Student: The target is an LRRNT domain-containing protein from Euteleosteomorpha.

Target sequence: MTSILLMLLLSVIRTQCVSPVPSCPASCVVCSEDALICHRLTNIIDAPGTTQAMLLTEGSISTVQPSSLSDLSNITVIGLSHNHISELGEKPFRNLPFLNTLLLDHNLLTSQALQGGALTNLTRLEVLALGQNLISMIQGVWFEGNKALRSLKLEGNLLTSLDSGSFPLNDLRDLESLDLSDNLIYHLHRNTFGRLWSLQTLDLSRNRLSSAPAEAFSYLSWLTNLNLDLNSWNCSCQLLELAAFLSNFIQQPDKTLYNGRRMVCVSADNPAVTTVWS

Starting minibinder sequence: MSKKRRTLYPAKNFFYLRVIEGGKTFAYVALVKGDEADLYEIDLDANSARRIRRFRRFRRRRFRRFFRRFR

In silico complex, binder last:
Amino acid sequence: MTSILLMLLLSVIRTQCVSPVPSCPASCVVCSEDALICHRLTNIIDAPGTTQAMLLTEGSISTVQPSSLSDLSNITVIGLSHNHISELGEKPFRNLPFLNTLLLDHNLLTSQALQGGALTNLTRLEVLALGQNLISMIQGVWFEGNKALRSLKLEGNLLTSLDSGSFPLNDLRDLESLDLSDNLIYHLHRNTFGRLWSLQTLDLSRNRLSSAPAEAFSYLSWLTNLNLDLNSWNCSCQLLELAAFLSNFIQQPDKTLYNGRRMVCVSADNPAVTTVWS
Amino acid sequence: MSKKRRTLYPAKNFFYLRVIEGGKTFAYVALVKGDEADLYEIDLDANSARRIRRFRRFRRRRFRRFFRRFR
């Protein structure tokens, strides 16, 4: 066998060895063609244009600017959970044509951070996680153009009241899941959810509701999973219409009211706990 | 005695589960490509990762059964 044949054989062996993934920065634990997973970052770092998932979590990132996300033409998942994000730049995600999942949970976002439309026109976005922030109100224009949105998570914020202006747009008519648990909600308007025609799952647990209009729920034709547990329900005549709706709801075989058979209320005249069904 | 908390982000090609157990924080990430998925275990305290499983015929039910032990 000539030395030329040996060199060709070694060349073939070397080309069958997959090139190693580009070296990971010290703060990154996964660096592949498709994924960048990093922790303890103070700034968003550059990613290869082939990246489909970018998880930059457990750090101290404080702002998201559109320049930080340039050239991510293939990105489908951006996870920025557990940072210190308080500020979103002008439309930082709008040039991400395949973005379907955006995780901004466990940050410091306020309602003011959302007023500039930073989360509008994300046309392929299916999942938006905003849980565990400092959001005190919802204005529906903040989600304008998000026509593919199926899951909106707003749990663990500072929401107090929702009305017809909270979710007024037909753009969310395909939304299937809305998590509003663990807020400070004490008031719902009868039309709060009226445009959410496809809603299947609604979580309002761990709020401050003493009553709610049955019409907030009764016209949601696809609603199958409802959670109203751990609120401040008042045993009053105002609760009767809601109780009647919920009694009918739990009798249907495809419907689930979480912990509903043990749902309790109290009254000012009798502080003892009693079931809503009494 | 471990206290387990989970955060799930159900998406088309992505699964993320955060778990606190025994004072340590782990993240489990599945990246789905076609009908295959790679599952990574990430030790957030040690800042390290390993691929713990590859699913050749990924199913969300089968994946969720794998994580039931973290409840």

Tutor: The structures and binding outcomes here are all predictions, with no experimental measurements behind them.

Student: Binder Y40 rests against target V30, and binder I42 against target I37. Is the Y40Q/I42Y mutant predicted to hold onto the target as well as before?

Tutor: No, less well, so the starting design remains the parent sequence. The mutant cannot be placed reliably. Either substitution could disturb a nonpolar contact, and this pair cannot separate their effects.

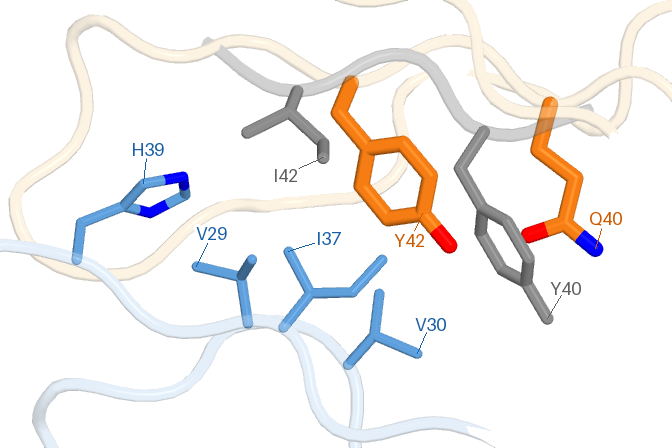
Y40Q/I42Y laid onto the parent's pose near target V29, V30, I37 and H39, with old side chains gray, new ones orange and target residues blue. Only one of the repeated predictions is pictured each time, with dashes for its possible hydrogen bonds; the text counts only contacts that most of the models share.

Student: Does I42Y alone, at that contact with target I37, make a better or a worse predicted binder?

Tutor: A worse one, again with an uncertain pose. This substitution is unfavorable even with binder Y40 intact, perhaps because a bulky aromatic ring fits poorly where two isoleucines met.

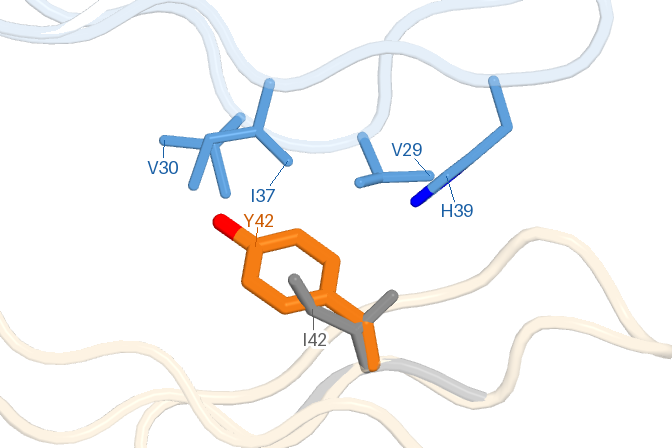
I42Y laid onto the parent's pose near target V29, V30, I37 and H39.

Student: Binder A27, in the third strand, has no steady target contact. Would A27E be preferred over the parent sequence?

Tutor: Yes, it is predicted to bind better, and A27E is carried forward. The glutamate hydrogen-bonds to target H39 and T57 and lies against that histidine, while binder N47 loses its own bond to it. The longer side chain apparently reaches polar partners that alanine cannot, outweighing the loss.

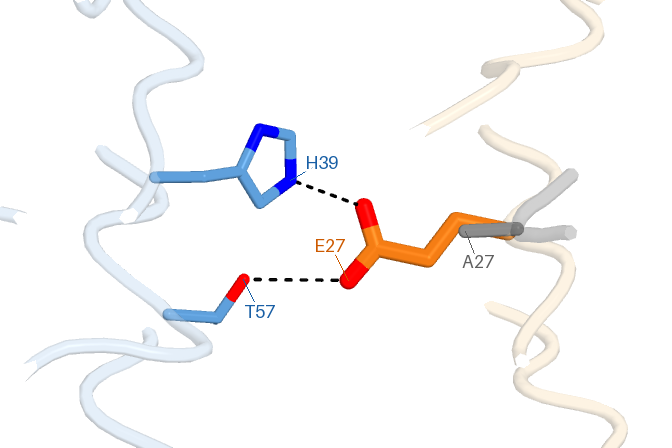
A27E with target H39 and T57.

Student: In the same strand, binder L31 sits against target A35. Would you rate L31Q as positive, negative or null for predicted affinity?

Tutor: Negative, most likely. No dependable pose emerges, but alanine's methyl group is a natural partner for leucine and probably offers little to a polar amide.

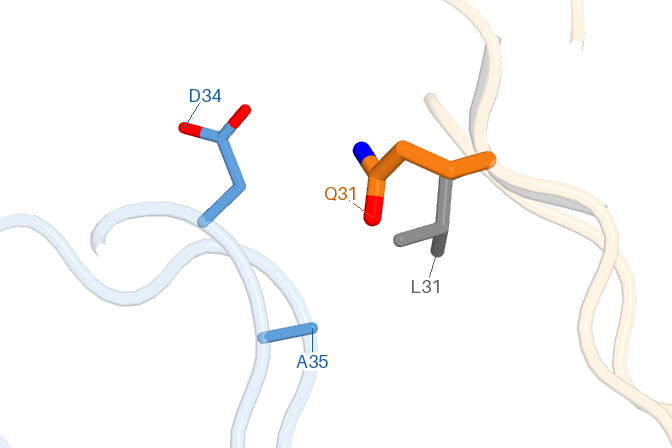
L31Q laid onto the parent's pose near target D34 and A35.

Student: Binder K33 forms a salt bridge with target D34. Is K33N expected to enhance or reduce affinity?

Tutor: It is expected to do neither, so the parent sequence stays. Asparagine only grazes target D34, and binder Y9 loses its hydrogen bond to target D105. The salt bridge may add little net benefit, as often happens when water competes for charged groups.

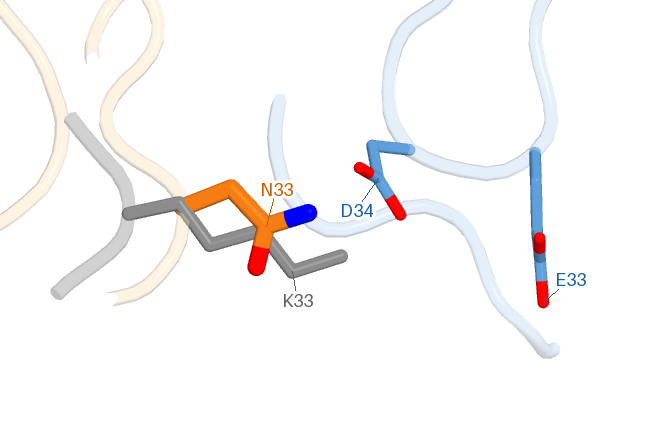
K33N with target E33 and D34.

Student: Binder A49, in the fifth strand, lies against target V29. What does A49T do to computed affinity?

Tutor: It lowers it, and the binder's placement becomes uncertain. Threonine adds a branch and a hydroxyl close to the backbone, which may crowd a spot suited to a methyl group.

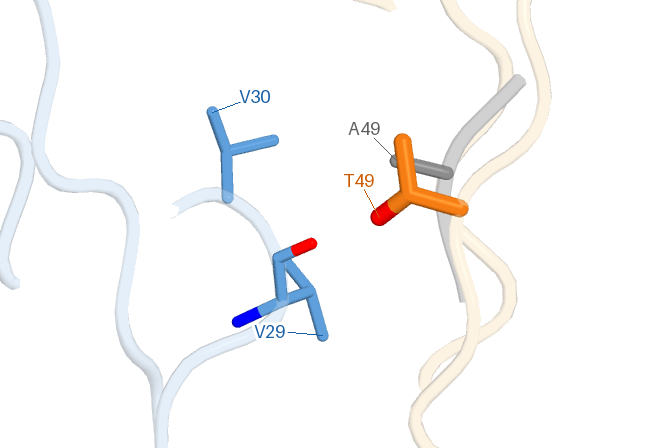
A49T with target V29 and V30.

Student: Binder K12, in a loop, just brushes target N100. Is the K12H mutant predicted to hold on as well as before?

Tutor: Yes, just as well, though it is not kept. Histidine lightly contacts target N100 and E126, while binder A11 eases away from target T101. Neither lysine nor histidine engages the target much, which may explain the tolerance.

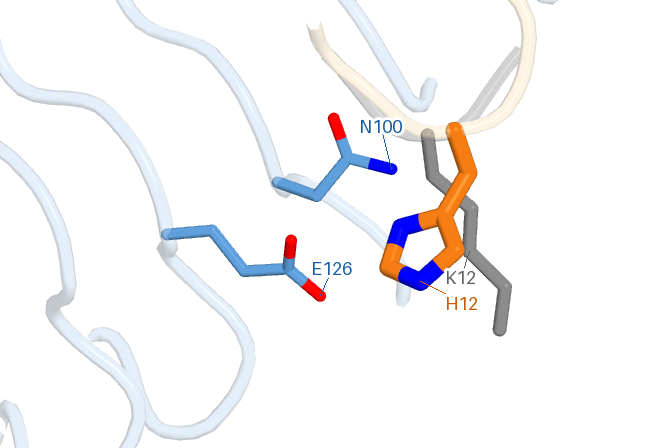
K12H with target N100 and E126.

Student: K12N/N47V changes that lysine along with binder N47, which hydrogen-bonds to the backbone of target A26. Is the modelled binder better or worse?

Tutor: Far worse, with no trustworthy pose. Valine's side chain cannot make that hydrogen bond, which is one possible cause. However, tolerating histidine at binder position 12 does not guarantee tolerating asparagine, so neither substitution can be singled out.

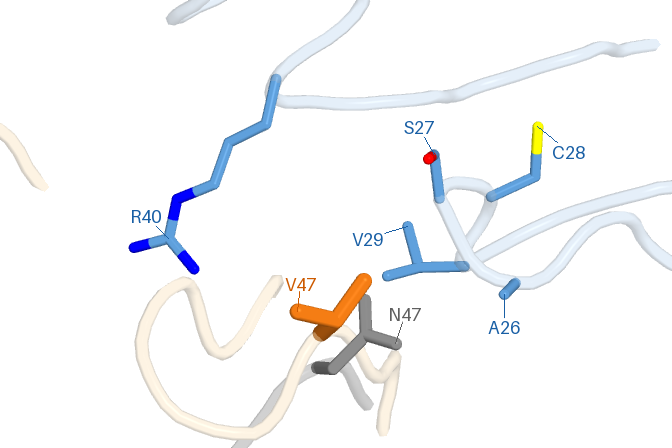
N47V with target A26, S27, C28, V29 and R40.

Student: Back at binder K33 and its salt bridge to target D34, would K33R be preferred over the parent sequence?

Tutor: Yes, it is predicted to bind better, so K33R joins A27E in the parent sequence. Arginine keeps the salt bridge and also rests against target D34. Its broad, flat charged group may fit the aspartate more closely in this setting.

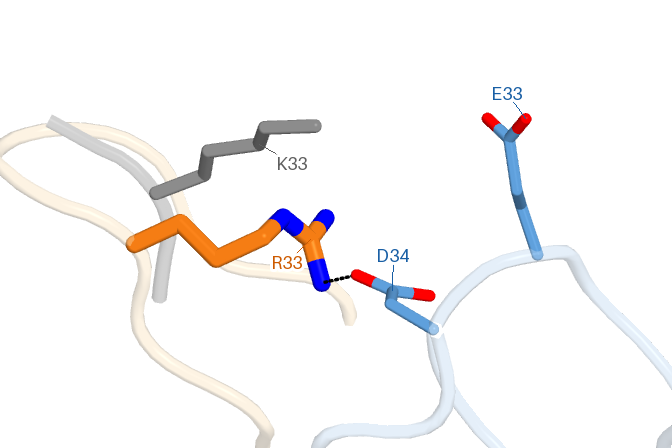
K33R with target E33 and D34.

Student: Binder P10 ends the first strand and skims target V127, while binder A11 in the following loop skims target T101 and V127. How would you rate P10E/A11G for predicted affinity?

Tutor: Positive, most likely, and by a large margin, so both substitutions are carried forward. The new residues make the same faint contacts, which leaves the gain unexplained. Removing proline and adding glycine might let the turn relax, but neither substitution can take the credit alone.

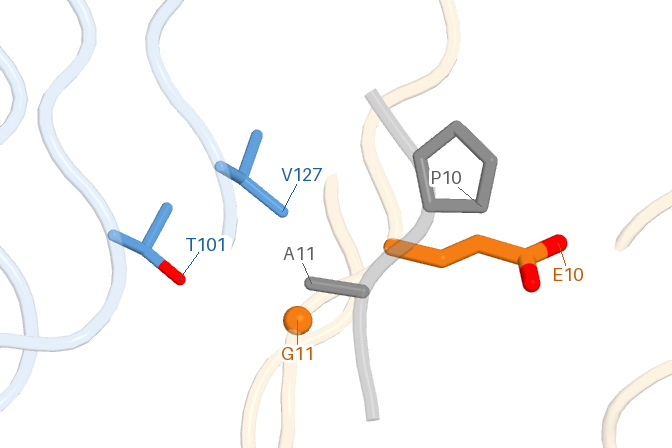
P10E/A11G with target T101 and V127.

Student: Binder V29 nestles against target I37 and L55. Binder L44, in a loop, contacts target H39 and E58 and makes a backbone hydrogen bond to target R40. Is V29I/L44T expected to enhance or reduce affinity?

Tutor: It is expected to reduce it greatly, and the mutant finds no clear binding position. Isoleucine may overfill a snug nonpolar site, threonine may be too short to replace leucine's contacts, or both may matter.

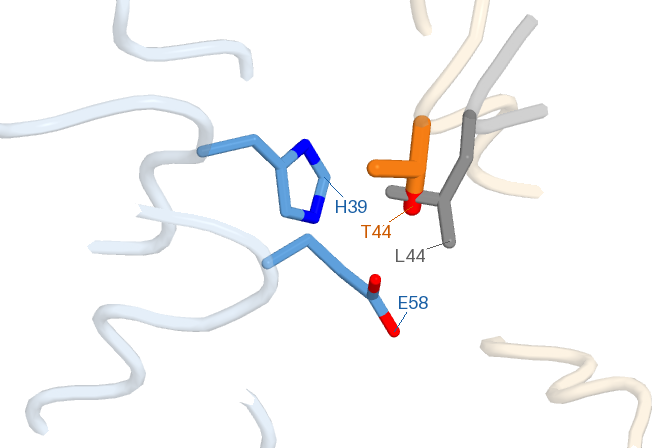
L44T with target H39 and E58.

Student: Binder F14, in the second strand, spans target L55, V77, T101 and L103. What does F14L/L44M, which also changes that same loop leucine, do to computed affinity?

Tutor: It lowers it sharply. Binder L14 retains only target V77, whereas binder M44 preserves the loop's contacts. Hydrogen bonds appear from binder N13 to target N100 and from binder N47 to the backbone of target A26, but do not compensate. Losing the ring's broad coverage of a largely nonpolar patch is a plausible cause, although a cost from methionine cannot be excluded.

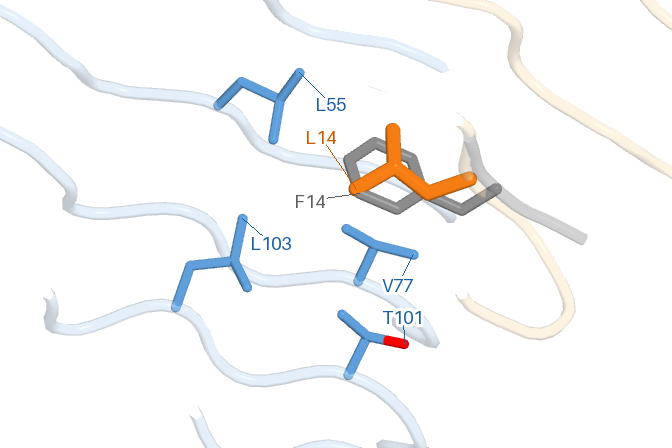
F14L with target L55, V77, T101 and L103.

Student: Binder R18 forms a salt bridge with target E58, and both hydrogen-bonds to and leans on target H82. Binder F70, in a loop, has no lasting target contact. Is R18Y/F70R predicted to hold on as well as before?

Tutor: No, far less well. Tyrosine contacts both target residues and hydrogen-bonds to E58, but the salt bridge and the hydrogen bond to H82 are gone. Binder Y16 gains contact with target L103, and binder R70 stays off the interface. The lost charge pair is a likely contributor, though F70R might affect the binder's own fold.

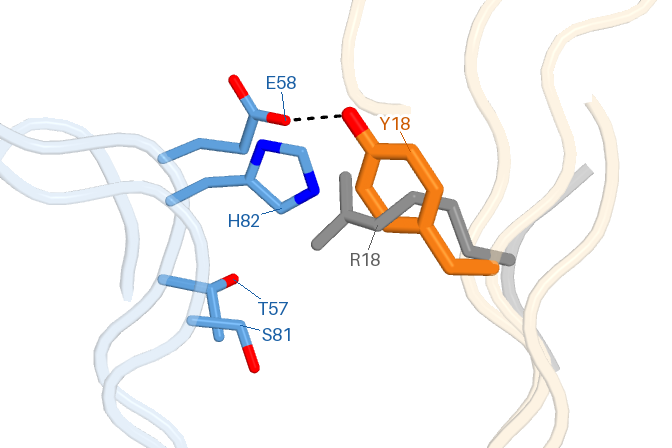
R18Y with target T57, E58, S81 and H82.

Student: Binder S48, in the fifth strand, only grazes target V29. Does S48K make a better or a worse predicted binder?

Tutor: Neither; it stays comparable, and the parent sequence keeps serine. Lysine makes the same marginal contact, suggesting that its extra length and charge extend toward solvent.

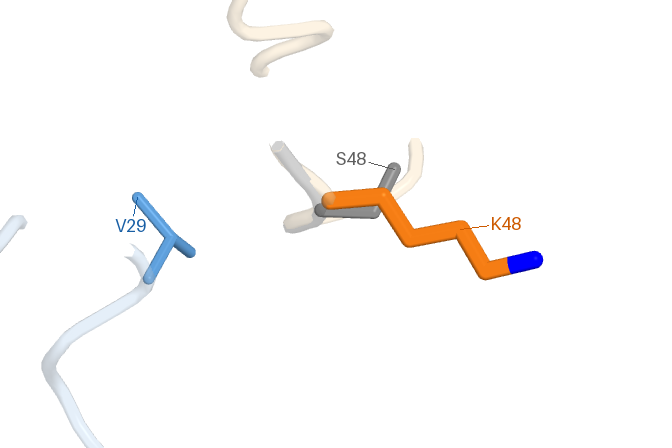
S48K with target V29.

Student: Binder R33 lies against target D34 and forms a salt bridge with it. Would the reversal, R33K, be preferred over the current parent sequence?

Tutor: No; neither is predicted to bind better, so arginine stays. Lysine now makes both the salt bridge and the close contact. Arginine's earlier advantage may depend on the rest of the binder, which has since acquired P10E/A11G.

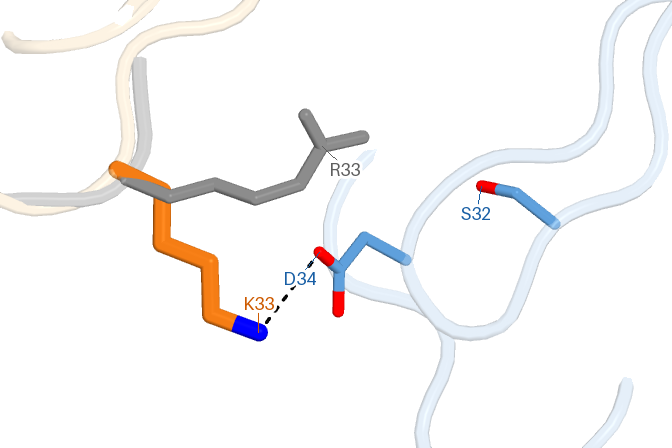
R33K with target S32 and D34.

Student: Returning to binder R18, which engages target E58 and H82 from the second strand, is R18D expected to enhance or reduce affinity?

Tutor: It is expected to reduce it greatly. Aspartate scarcely reaches target H82, and the salt bridge disappears. Binder Y16 loses contact with target L55, while binder N47 regains its bond to the backbone of target A26. This single substitution shows that the position matters in its own right. Together with the tyrosine mutant, it suggests a need for a long, positive side chain opposite target E58.

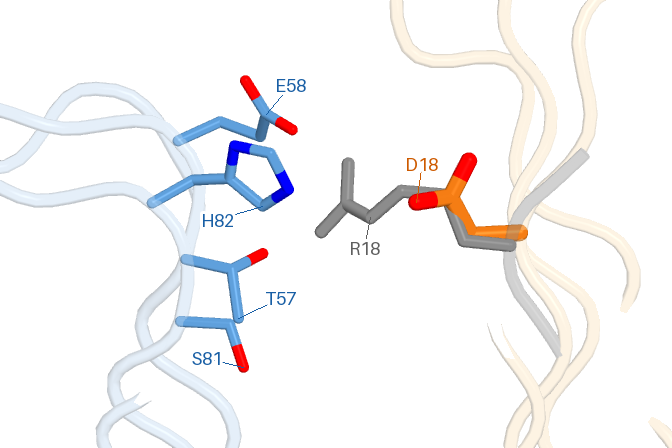
R18D with target T57, E58, S81 and H82.

Student: Which design ranks best overall?

Tutor: The one carrying P10E/A11G/A27E/K33R. It is predicted to bind far better than the starting design, and its interface is modelled with confidence.

Final sequence: MSKKRRTLYEGKNFFYLRVIEGGKTFEYVALVRGDEADLYEIDLDANSARRIRRFRRFRRRRFRRFFRRFR

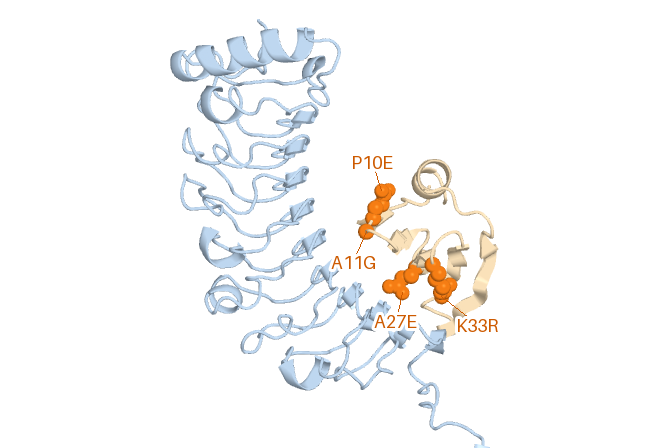
The whole final complex, with the target pale blue, the binder pale orange and the side chains that differ from the start as orange spheres.

Student: What does this target want from a binder?

Tutor: The predictions favor closely fitted nonpolar side chains across the target's strands. Binder F14 spreads an aromatic ring over target L55, V77, T101 and L103, while binder V29 and I42 meet target I37. Leucine suits binder position 31, opposite target A35, and a small alanine suits position 49, opposite target V29. Binder Y9, Y16 and Y40 add aromatic contacts, and binder L44 lies against target H39 and E58, although no mutant isolates their contributions.

Around that surface, they favor polar side chains long enough to reach their partners: glutamate at binder position 27 for target H39 and T57, and arginine at binder position 18 for target E58 and H82. They also favor E10 and G11 together at the binder's turn. Arginine or lysine serves at binder position 33 in the final design, and peripheral positions 12 and 48 tolerate histidine and lysine, respectively.

The predictions argue against tyrosine at binder position 42, threonine at 49, glutamine at 31 and especially aspartate at 18. They also strongly disfavor K12N/N47V, V29I/L44T, F14L/L44M and R18Y/F70R, each judged as a pair.